# Design review: an antibody Fv against a bacterial VRR-NUC domain-containing protein

The starting design is an antibody Fv that sits across a helix of the target, a bacterial VRR-NUC domain-containing protein. The heavy chain meets the helix's charged face, while the light chain reaches onto neighbouring strands and loops.

Target: MGIKKQPEYELQKAICRYLDVQYPRAIYLSDTVASVKLKIPQQMRNKAIQKSGVKIPDLLILEPRGAFSGLFIELKVDTPFKKNGELKAGDHLAGQMQTIKDLKQRGYYSCFSWGFEMTRTLIDRYFALADKN

Starting design: VH: DVQLQESGPSLVKPSQTLSLTCSVTGDSVSKRLSSWIRKFPGNRLEYMGYVRPDGSTYYNPSLKSRISITRDTSKNQYYLDLNSVTTEDTATYYCANNFGEYWGQGTLVTVSA VL: DIVLTQSPATLSVTPGNSVSLSCRASQSVQDLLHWYQQKSHESPRLLIKAATIRASGIPSRFSGSGSGTDFTLSINSVETEDFGMYFCQQDVQVNVTFGGGTKLEIK

A model of the two together, with the target as the first chain:
Amino acid sequence: MGIKKQPEYELQKAICRYLDVQYPRAIYLSDTVASVKLKIPQQMRNKAIQKSGVKIPDLLILEPRGAFSGLFIELKVDTPFKKNGELKAGDHLAGQMQTIKDLKQRGYYSCFSWGFEMTRTLIDRYFALADKN
Amino acid sequence: DVQLQESGPSLVKPSQTLSLTCSVTGDSVSKRLSSWIRKFPGNRLEYMGYVRPDGSTYYNPSLKSRISITRDTSKNQYYLDLNSVTTEDTATYYCANNFGEYWGQGTLVTVSA
Amino acid sequence: DIVLTQSPATLSVTPGNSVSLSCRASQSVQDLLHWYQQKSHESPRLLIKAATIRASGIPSRFSGSGSGTDFTLSINSVETEDFGMYFCQQDVQVNVTFGGGTKLEIK
């Protein structure tokens, strides 16, 4: 029922508002439970209707542009990469990276994005790809 | 066919303001990120700043107090103002969209007394 | 903040040979790394976007690879029209930066 305030939720909310204002005709889906602590029965129900072993990004922008069928962004507050460019440790991040790679092979533009300004710029760049509308 | 073209003076005196115009055809400045980039002698490129589709701007910190980027969507143009120029600002100035998807021809601006 | 280091600064090649140009980022840019060509007296031209995607109209002899911090532009069988400057660029953050460039010249 209640949503705990978290930096990731505030980022997600800000990005969705940016999309609503700047791209009012864009269709997107944002993960509604990303910042919600679910009890175990609720987690099990959610898992039952999701593809096993796939970590779908938080934000799915369902607008084709250029050579891409959509923009799928895994939102982070801070970079998920080490200074040397390698992904930080953890099975969760590794699963997210694998899903991003799989989506890219299927014709989506997919990546991590951290912070509001990076994500805003990424969205603007995506919508500026060759679409003559 | 998207085309960008810079216009403005080729010679500016130190301490004056450098003002350039980018005229765009084949696309709308209101839909694109509109950028100014310069190339110094010696082939070093510097991203000066940009105006986003929502009208907000970003300026390179090295230029922050001196640079202004504005646009006129009814004329499909955007502008660079660089205040208090010195000889260090001598460069070829380019307008570009979307961080460099299309570039203007470039205009050499020399700052000299 | 993100520094792009291109190497070598100058690369001399005989037409018909293949070359690789390097761009290294001071921190991860994922695949948000773009390559530009600038011939003498011309404007820069986008070659490769997002590390690996050729821009429209770019010949297949140009290819890009890499992710994170290490990126390569490859030119298979260099042609005489390929000589000029090559720049990498990142736009992961709002402070967009370019590499210092690699000059490709005839041997």

Numbering is sequential along each chain, rather than by an antibody scheme. However plausible, all structures and binding effects here are computed, not measured.

## Trial 1: light D91S

Light Asp91, in CDR-L3, forms a salt bridge with target Arg125. The variant's predicted grip neither tightens nor loosens appreciably, so the starting design remains the current lead. Ser91 only grazes Arg125, but heavy Leu33 gains contact with target Asp124, and light Ala50 with target Tyr109, perhaps offsetting the lost bridge.

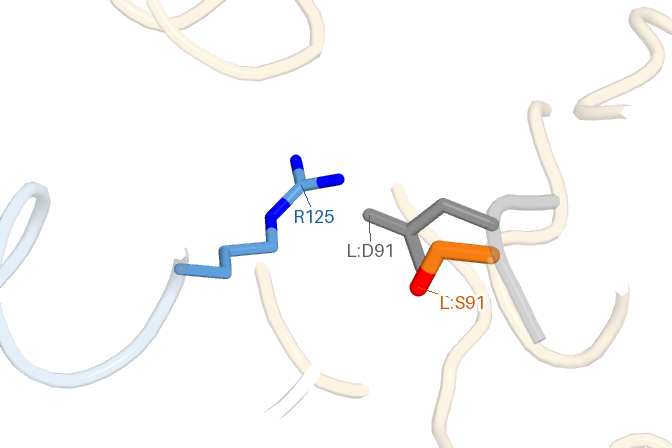
Light D91S beside target Arg125, with the old side chain gray, the new one orange and target residues blue. Each close-up shows one of several predicted models, with close polar atoms joined by dashes; the text goes by what most predictions agree on, which may be fewer bonds.

## Trial 2: heavy K31P + R52Q + N98L, light Q30E

Heavy Lys31 has no steady contact, heavy Arg52 pairs with target Glu117 and lies against Arg120, and heavy Asn98 touches target Ala128. Light Gln30 rests on target Phe81, Cys111, Phe112 and Trp114, hydrogen-bonding to the Phe112 backbone. The prediction flags a possible affinity loss. No reliable pose emerges, and no single substitution can be blamed.

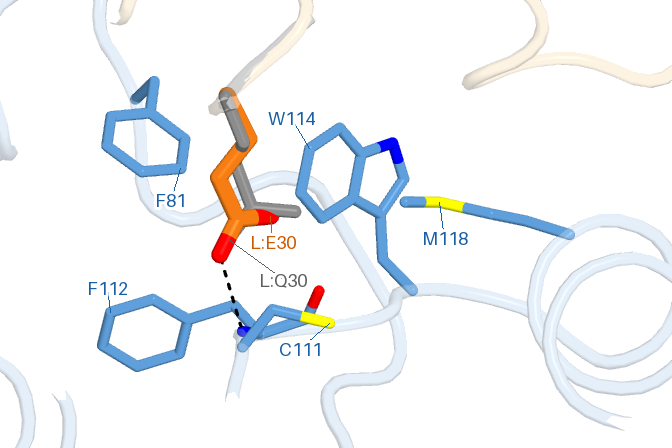
Light Q30E among target Phe81, Cys111, Phe112, Trp114 and Met118.

## Trial 3: heavy R52P + P53L, light S28I + L32T

Heavy Arg52 bridges to target Glu117, and heavy Pro53 brushes target Gln22. Light Ser28 and Leu32 contact target Phe81 and Leu122, respectively. This variant is expected to bind less avidly than the current lead. Its placement is uncertain; moving a proline may reshape CDR-H2, though the light substitutions could matter as much.

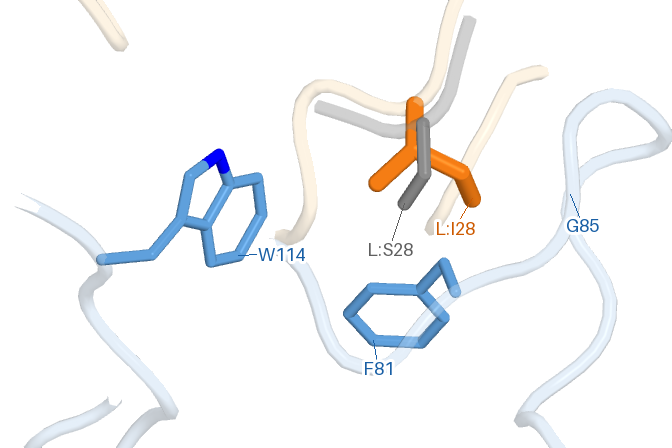
Light S28I near target Phe81, Gly85 and Trp114.

## Trial 4: heavy S56F

Heavy Ser56, in CDR-H2, hydrogen-bonds to target Arg120. The modelled grip loosens, and the complex has no dependable pose. Phenylalanine removes the hydroxyl and adds bulk, so this charged patch probably prefers a small polar partner.

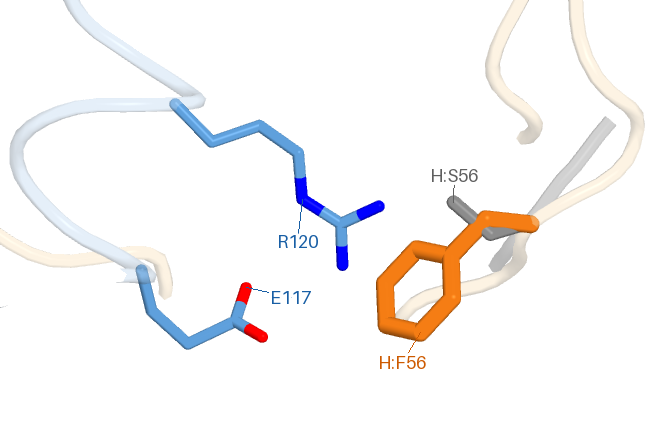
Heavy S56F laid onto the earlier pose, near target Glu117 and Arg120.

## Trial 5: light Q30I

Light Gln30, in CDR-L1, combines packing around target Trp114 with a hydrogen bond to the Phe112 backbone. A possible affinity loss is predicted, with no settled placement. Although the surroundings are aromatic, isoleucine's side chain cannot hydrogen-bond, which may explain the result.

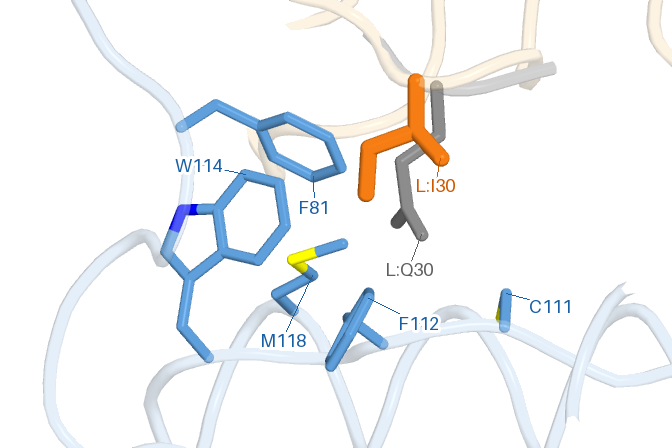
Light Q30I laid onto the earlier pose, among target Phe81, Cys111, Phe112, Trp114 and Met118.

## Trial 6: light Q30Y

Tyrosine now replaces the same glutamine, which sits against target Phe81 and the Phe112 strand. Predicted binding is less avid than the current lead's, again without a trustworthy pose. With glutamate and isoleucine also faring poorly, the former in combination, the site seems to want a slim, neutral amide.

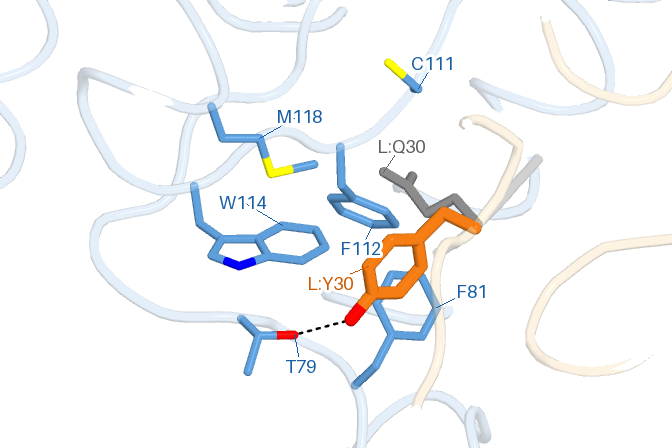
Light Q30Y with target Thr79, Phe81, Cys111, Phe112, Trp114 and Met118.

## Trial 7: light H34R

Light His34, in CDR-L1, lies just within reach of target Arg125. The computed grip is about unchanged, and the substitution is not kept. Arg34 brings positive charge near Arg125, while heavy Leu33 gains contact with target Asp124. Any repulsion appears small or compensated.

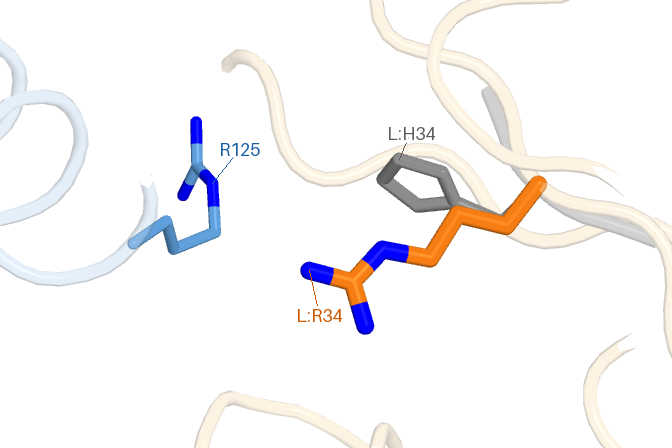
Light H34R beside target Arg125.

## Trial 8: heavy R32Y + R52Q + E101V, light V94G

Heavy Arg32 and Glu101 have no lasting contacts, whereas heavy Arg52 and light Val94 both engage target Glu117. The prediction flags a possible affinity loss, and the binder cannot be placed with confidence. Removing both of these partners of Glu117 is a plausible cause, though not an isolated one.

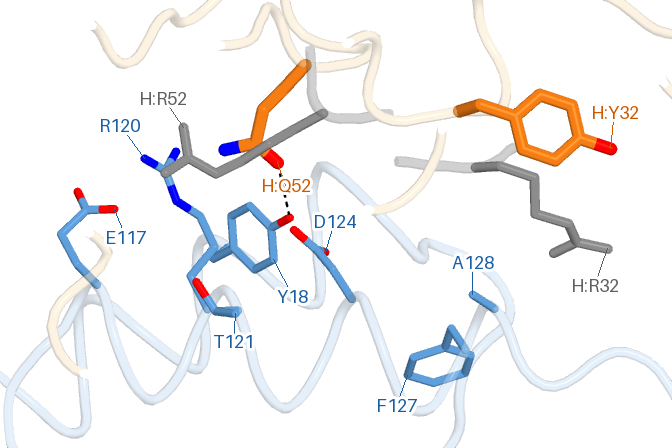
Heavy R52Q + R32Y with target Tyr18, Glu117, Arg120, Thr121, Asp124, Phe127 and Ala128.

## Trial 9: heavy R52Y + N98D + F99N, light V92F

Heavy Arg52 pairs with target Glu117. In CDR-H3, Asn98 touches target Ala128 and Phe99 covers target Thr121 and Arg125. Light Val92 rests on target Trp114 and Met118. The variant should bind less avidly, by prediction, and its pose is unresolved. Disturbing so much of the helix contact at once may be too costly.

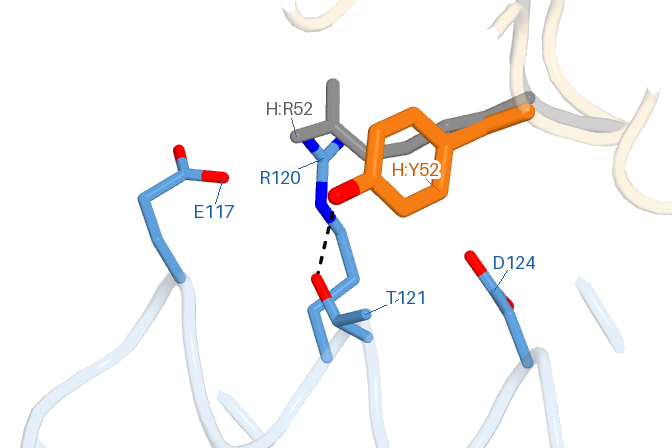
Heavy R52Y near target Glu117, Arg120, Thr121 and Asp124.

## Trial 10: heavy F99S, light D31L + D91S + V92I

Light Asp31 and Asp91 form salt bridges with target Lys104 and Arg125, respectively. Heavy Phe99 lies on target Thr121 and Arg125, and light Val92 on target Trp114 and Met118. The predicted grip loosens, leaving no credible pose. D91S alone is tolerated, so suspicion falls on the other substitutions or the combination, including the loss of Lys104's acidic partner.

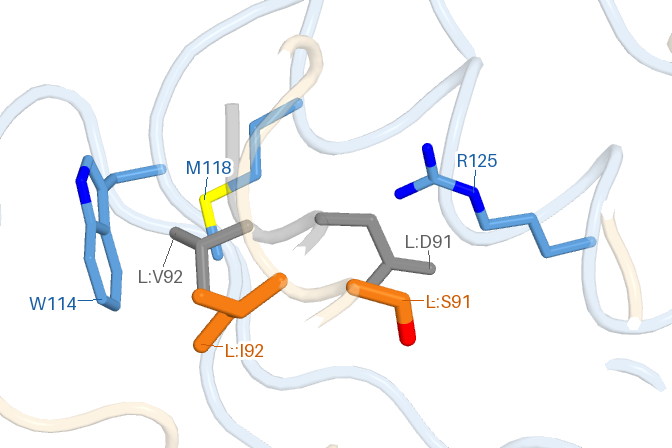
Light V92I + D91S with target Trp114, Met118 and Arg125.

## Trial 11: light Q93G

Light Gln93, in CDR-L3, only skims target Trp114. The prediction flags a large possible affinity gain, and this variant becomes the current lead. Gly93 has no steady contact itself. Heavy Arg52 gains a salt bridge with target Asp124, light Asp91 meets target Thr121, and light Val94 leaves target Glu117. Glycine's small size and backbone freedom may let the Fv seat better.

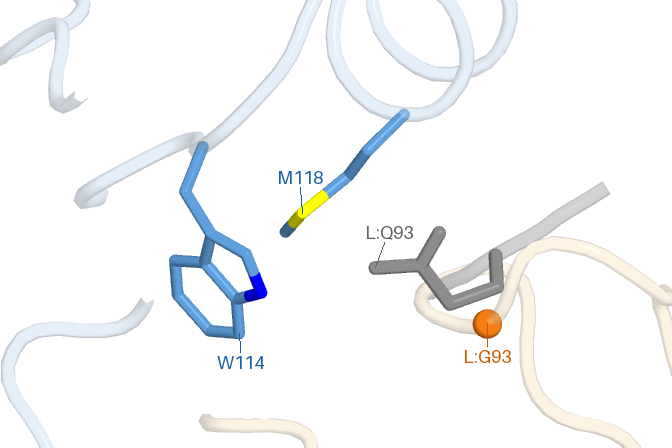
Light Q93G near target Trp114 and Met118.

## Trial 12: heavy R52Y + N98D + F99N, light V92N

Heavy Arg52 now bridges to target Asp124 and lies against Tyr18 and Arg120. Heavy Asn98 touches target Ala128, heavy Phe99 target Asp124 and Arg125, and light Val92 target Trp114 and Met118. The variant is expected to bind far less avidly than the current lead, with no clear pose. Every replacement of Arg52 accompanies a loss, suggesting its charge matters, although it never changes alone.

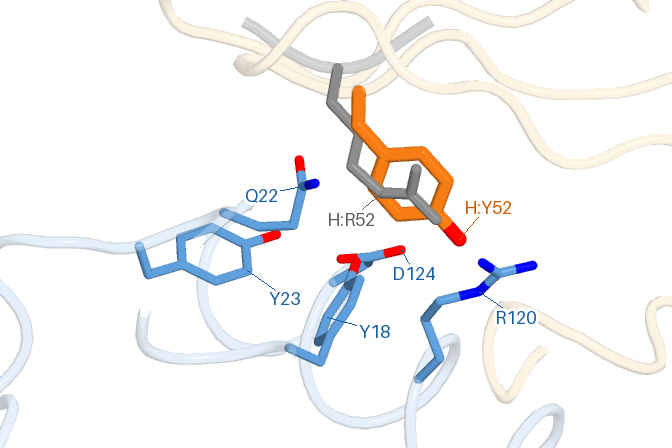
Heavy R52Y laid onto the earlier pose, with target Tyr18, Gln22, Tyr23, Arg120 and Asp124.

## Trial 13: light S28L

Light Ser28, in CDR-L1, sits against Phe81 in a target loop. The modelled grip loosens sharply, and no firm placement is found. Together with the variant containing S28I, this suggests little room for a larger hydrophobic side chain.

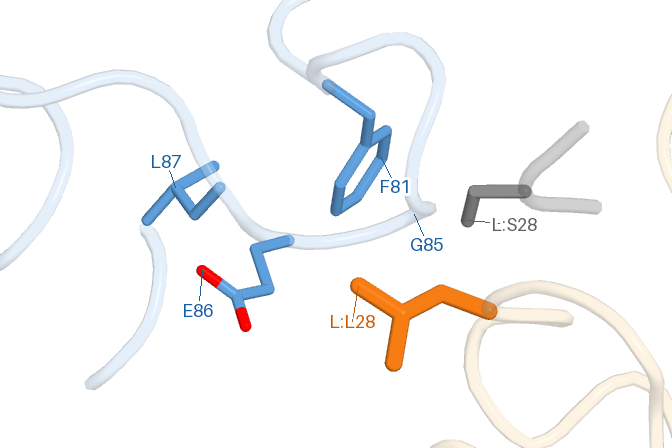
Light S28L beside target Phe81, Gly85, Glu86 and Leu87.

## Trial 14: light V92N

Light Val92, in CDR-L3, contacts target Trp114 and Met118. A possible affinity gain is predicted, and V92N joins Q93G in the current lead. Asn92 only brushes target Glu117 and Met118. Heavy Arg52 gains a hydrogen bond to target Thr121, heavy Asp54 a salt bridge with target Arg120, and light Ser28 contact with target Trp114. Heavy Asn98 leaves target Ala128, and light Gln30 loses packing on target Phe81 and Phe112. The benefit seems indirect, so V92N is an unlikely culprit in trial 12.

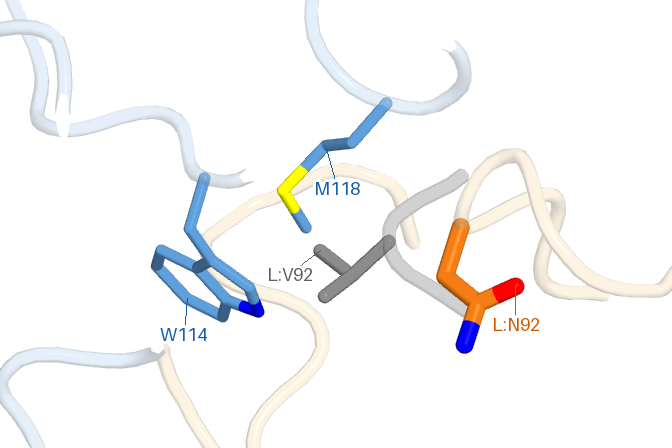
Light V92N near target Trp114 and Met118.

## Trial 15: heavy K31R + F99N, light L32F + D91S

Heavy Lys31 has no steady partner, and heavy Phe99 covers target Asp124, Arg125 and Ala128. Light Leu32 rests on target Met118 and Leu122, while light Asp91 pairs with target Arg125. This variant is predicted to bind more avidly and becomes the current lead.

The pose shifts. Heavy Arg31 forms a salt bridge with target Asp131, and heavy Asn99 grazes target Ala128 and Leu129. Light Phe32 spans target Tyr109, Cys111 and Leu122, and light Ser91 makes a backbone hydrogen bond to target Arg125. Heavy Arg32 gains packing and a hydrogen bond at the target Ala128 backbone, and heavy Leu33 meets target Asp124. Heavy Arg52 releases Asp124, while light Ser28 and Gln30 leave target Trp114 and Cys111, respectively. The longer cation and broader ring plausibly help, but the credit belongs to the set.

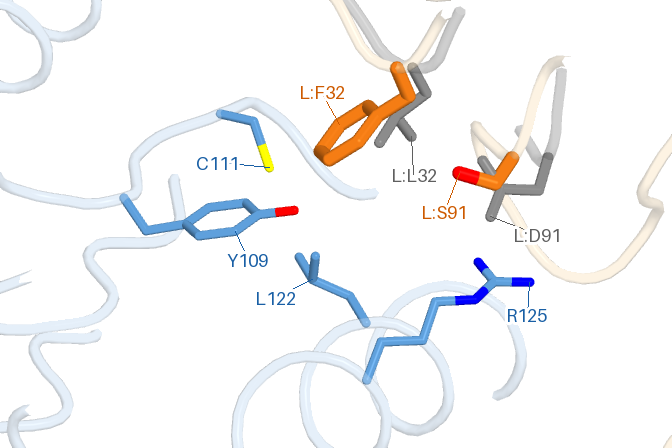
Light L32F + D91S with target Tyr109, Cys111, Leu122 and Arg125, the old binder laid onto the new pose.

## The final design

The best design overall carries heavy K31R + F99N and light L32F + D91S + V92N + Q93G. Its predicted binding is far better than the starting design's, with a confidently modelled interface.

Final design: VH: DVQLQESGPSLVKPSQTLSLTCSVTGDSVSRRLSSWIRKFPGNRLEYMGYVRPDGSTYYNPSLKSRISITRDTSKNQYYLDLNSVTTEDTATYYCANNNGEYWGQGTLVTVSA VL: DIVLTQSPATLSVTPGNSVSLSCRASQSVQDFLHWYQQKSHESPRLLIKAATIRASGIPSRFSGSGSGTDFTLSINSVETEDFGMYFCQQSNGVNVTFGGGTKLEIK

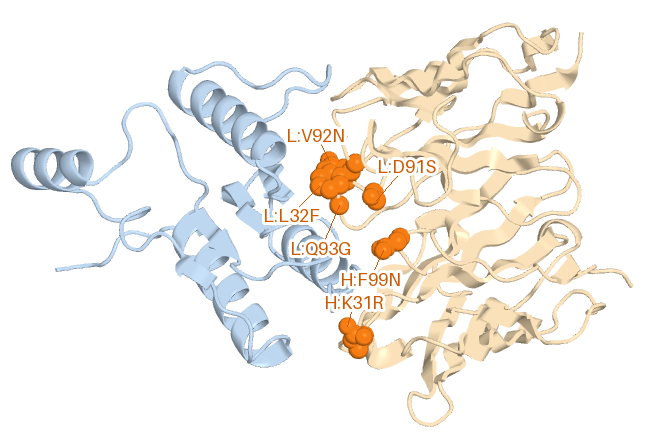
The whole final complex, target pale blue and binder pale orange, with side chains that differ from the start as orange spheres.

## What this target wants

Along the target helix, the predictions favor charged and polar partners: heavy Arg52 for Glu117 and Thr121, and heavy Asp54 and Ser56 for Arg120. Target Arg125 can do without a salt bridge, finally hydrogen-bonding with heavy Asn98 and light Ser91 and Gly93. Beyond the helix, heavy Arg31 suits target Asp131.

On the light chain, they favor a small residue at 28, glutamine at 30 for the target Phe112 backbone, and an acid at 31 for target Lys104. Phenylalanine at 32 fits the target's Tyr109, Cys111 and Leu122 patch, though it is tested only in combination. The clearest isolated gains come from light Gly93 and, on that background, Asn92.

The predictions argue against bulky hydrophobic residues at light 28, light 30 and heavy 56 and, less directly, against replacing heavy Arg52.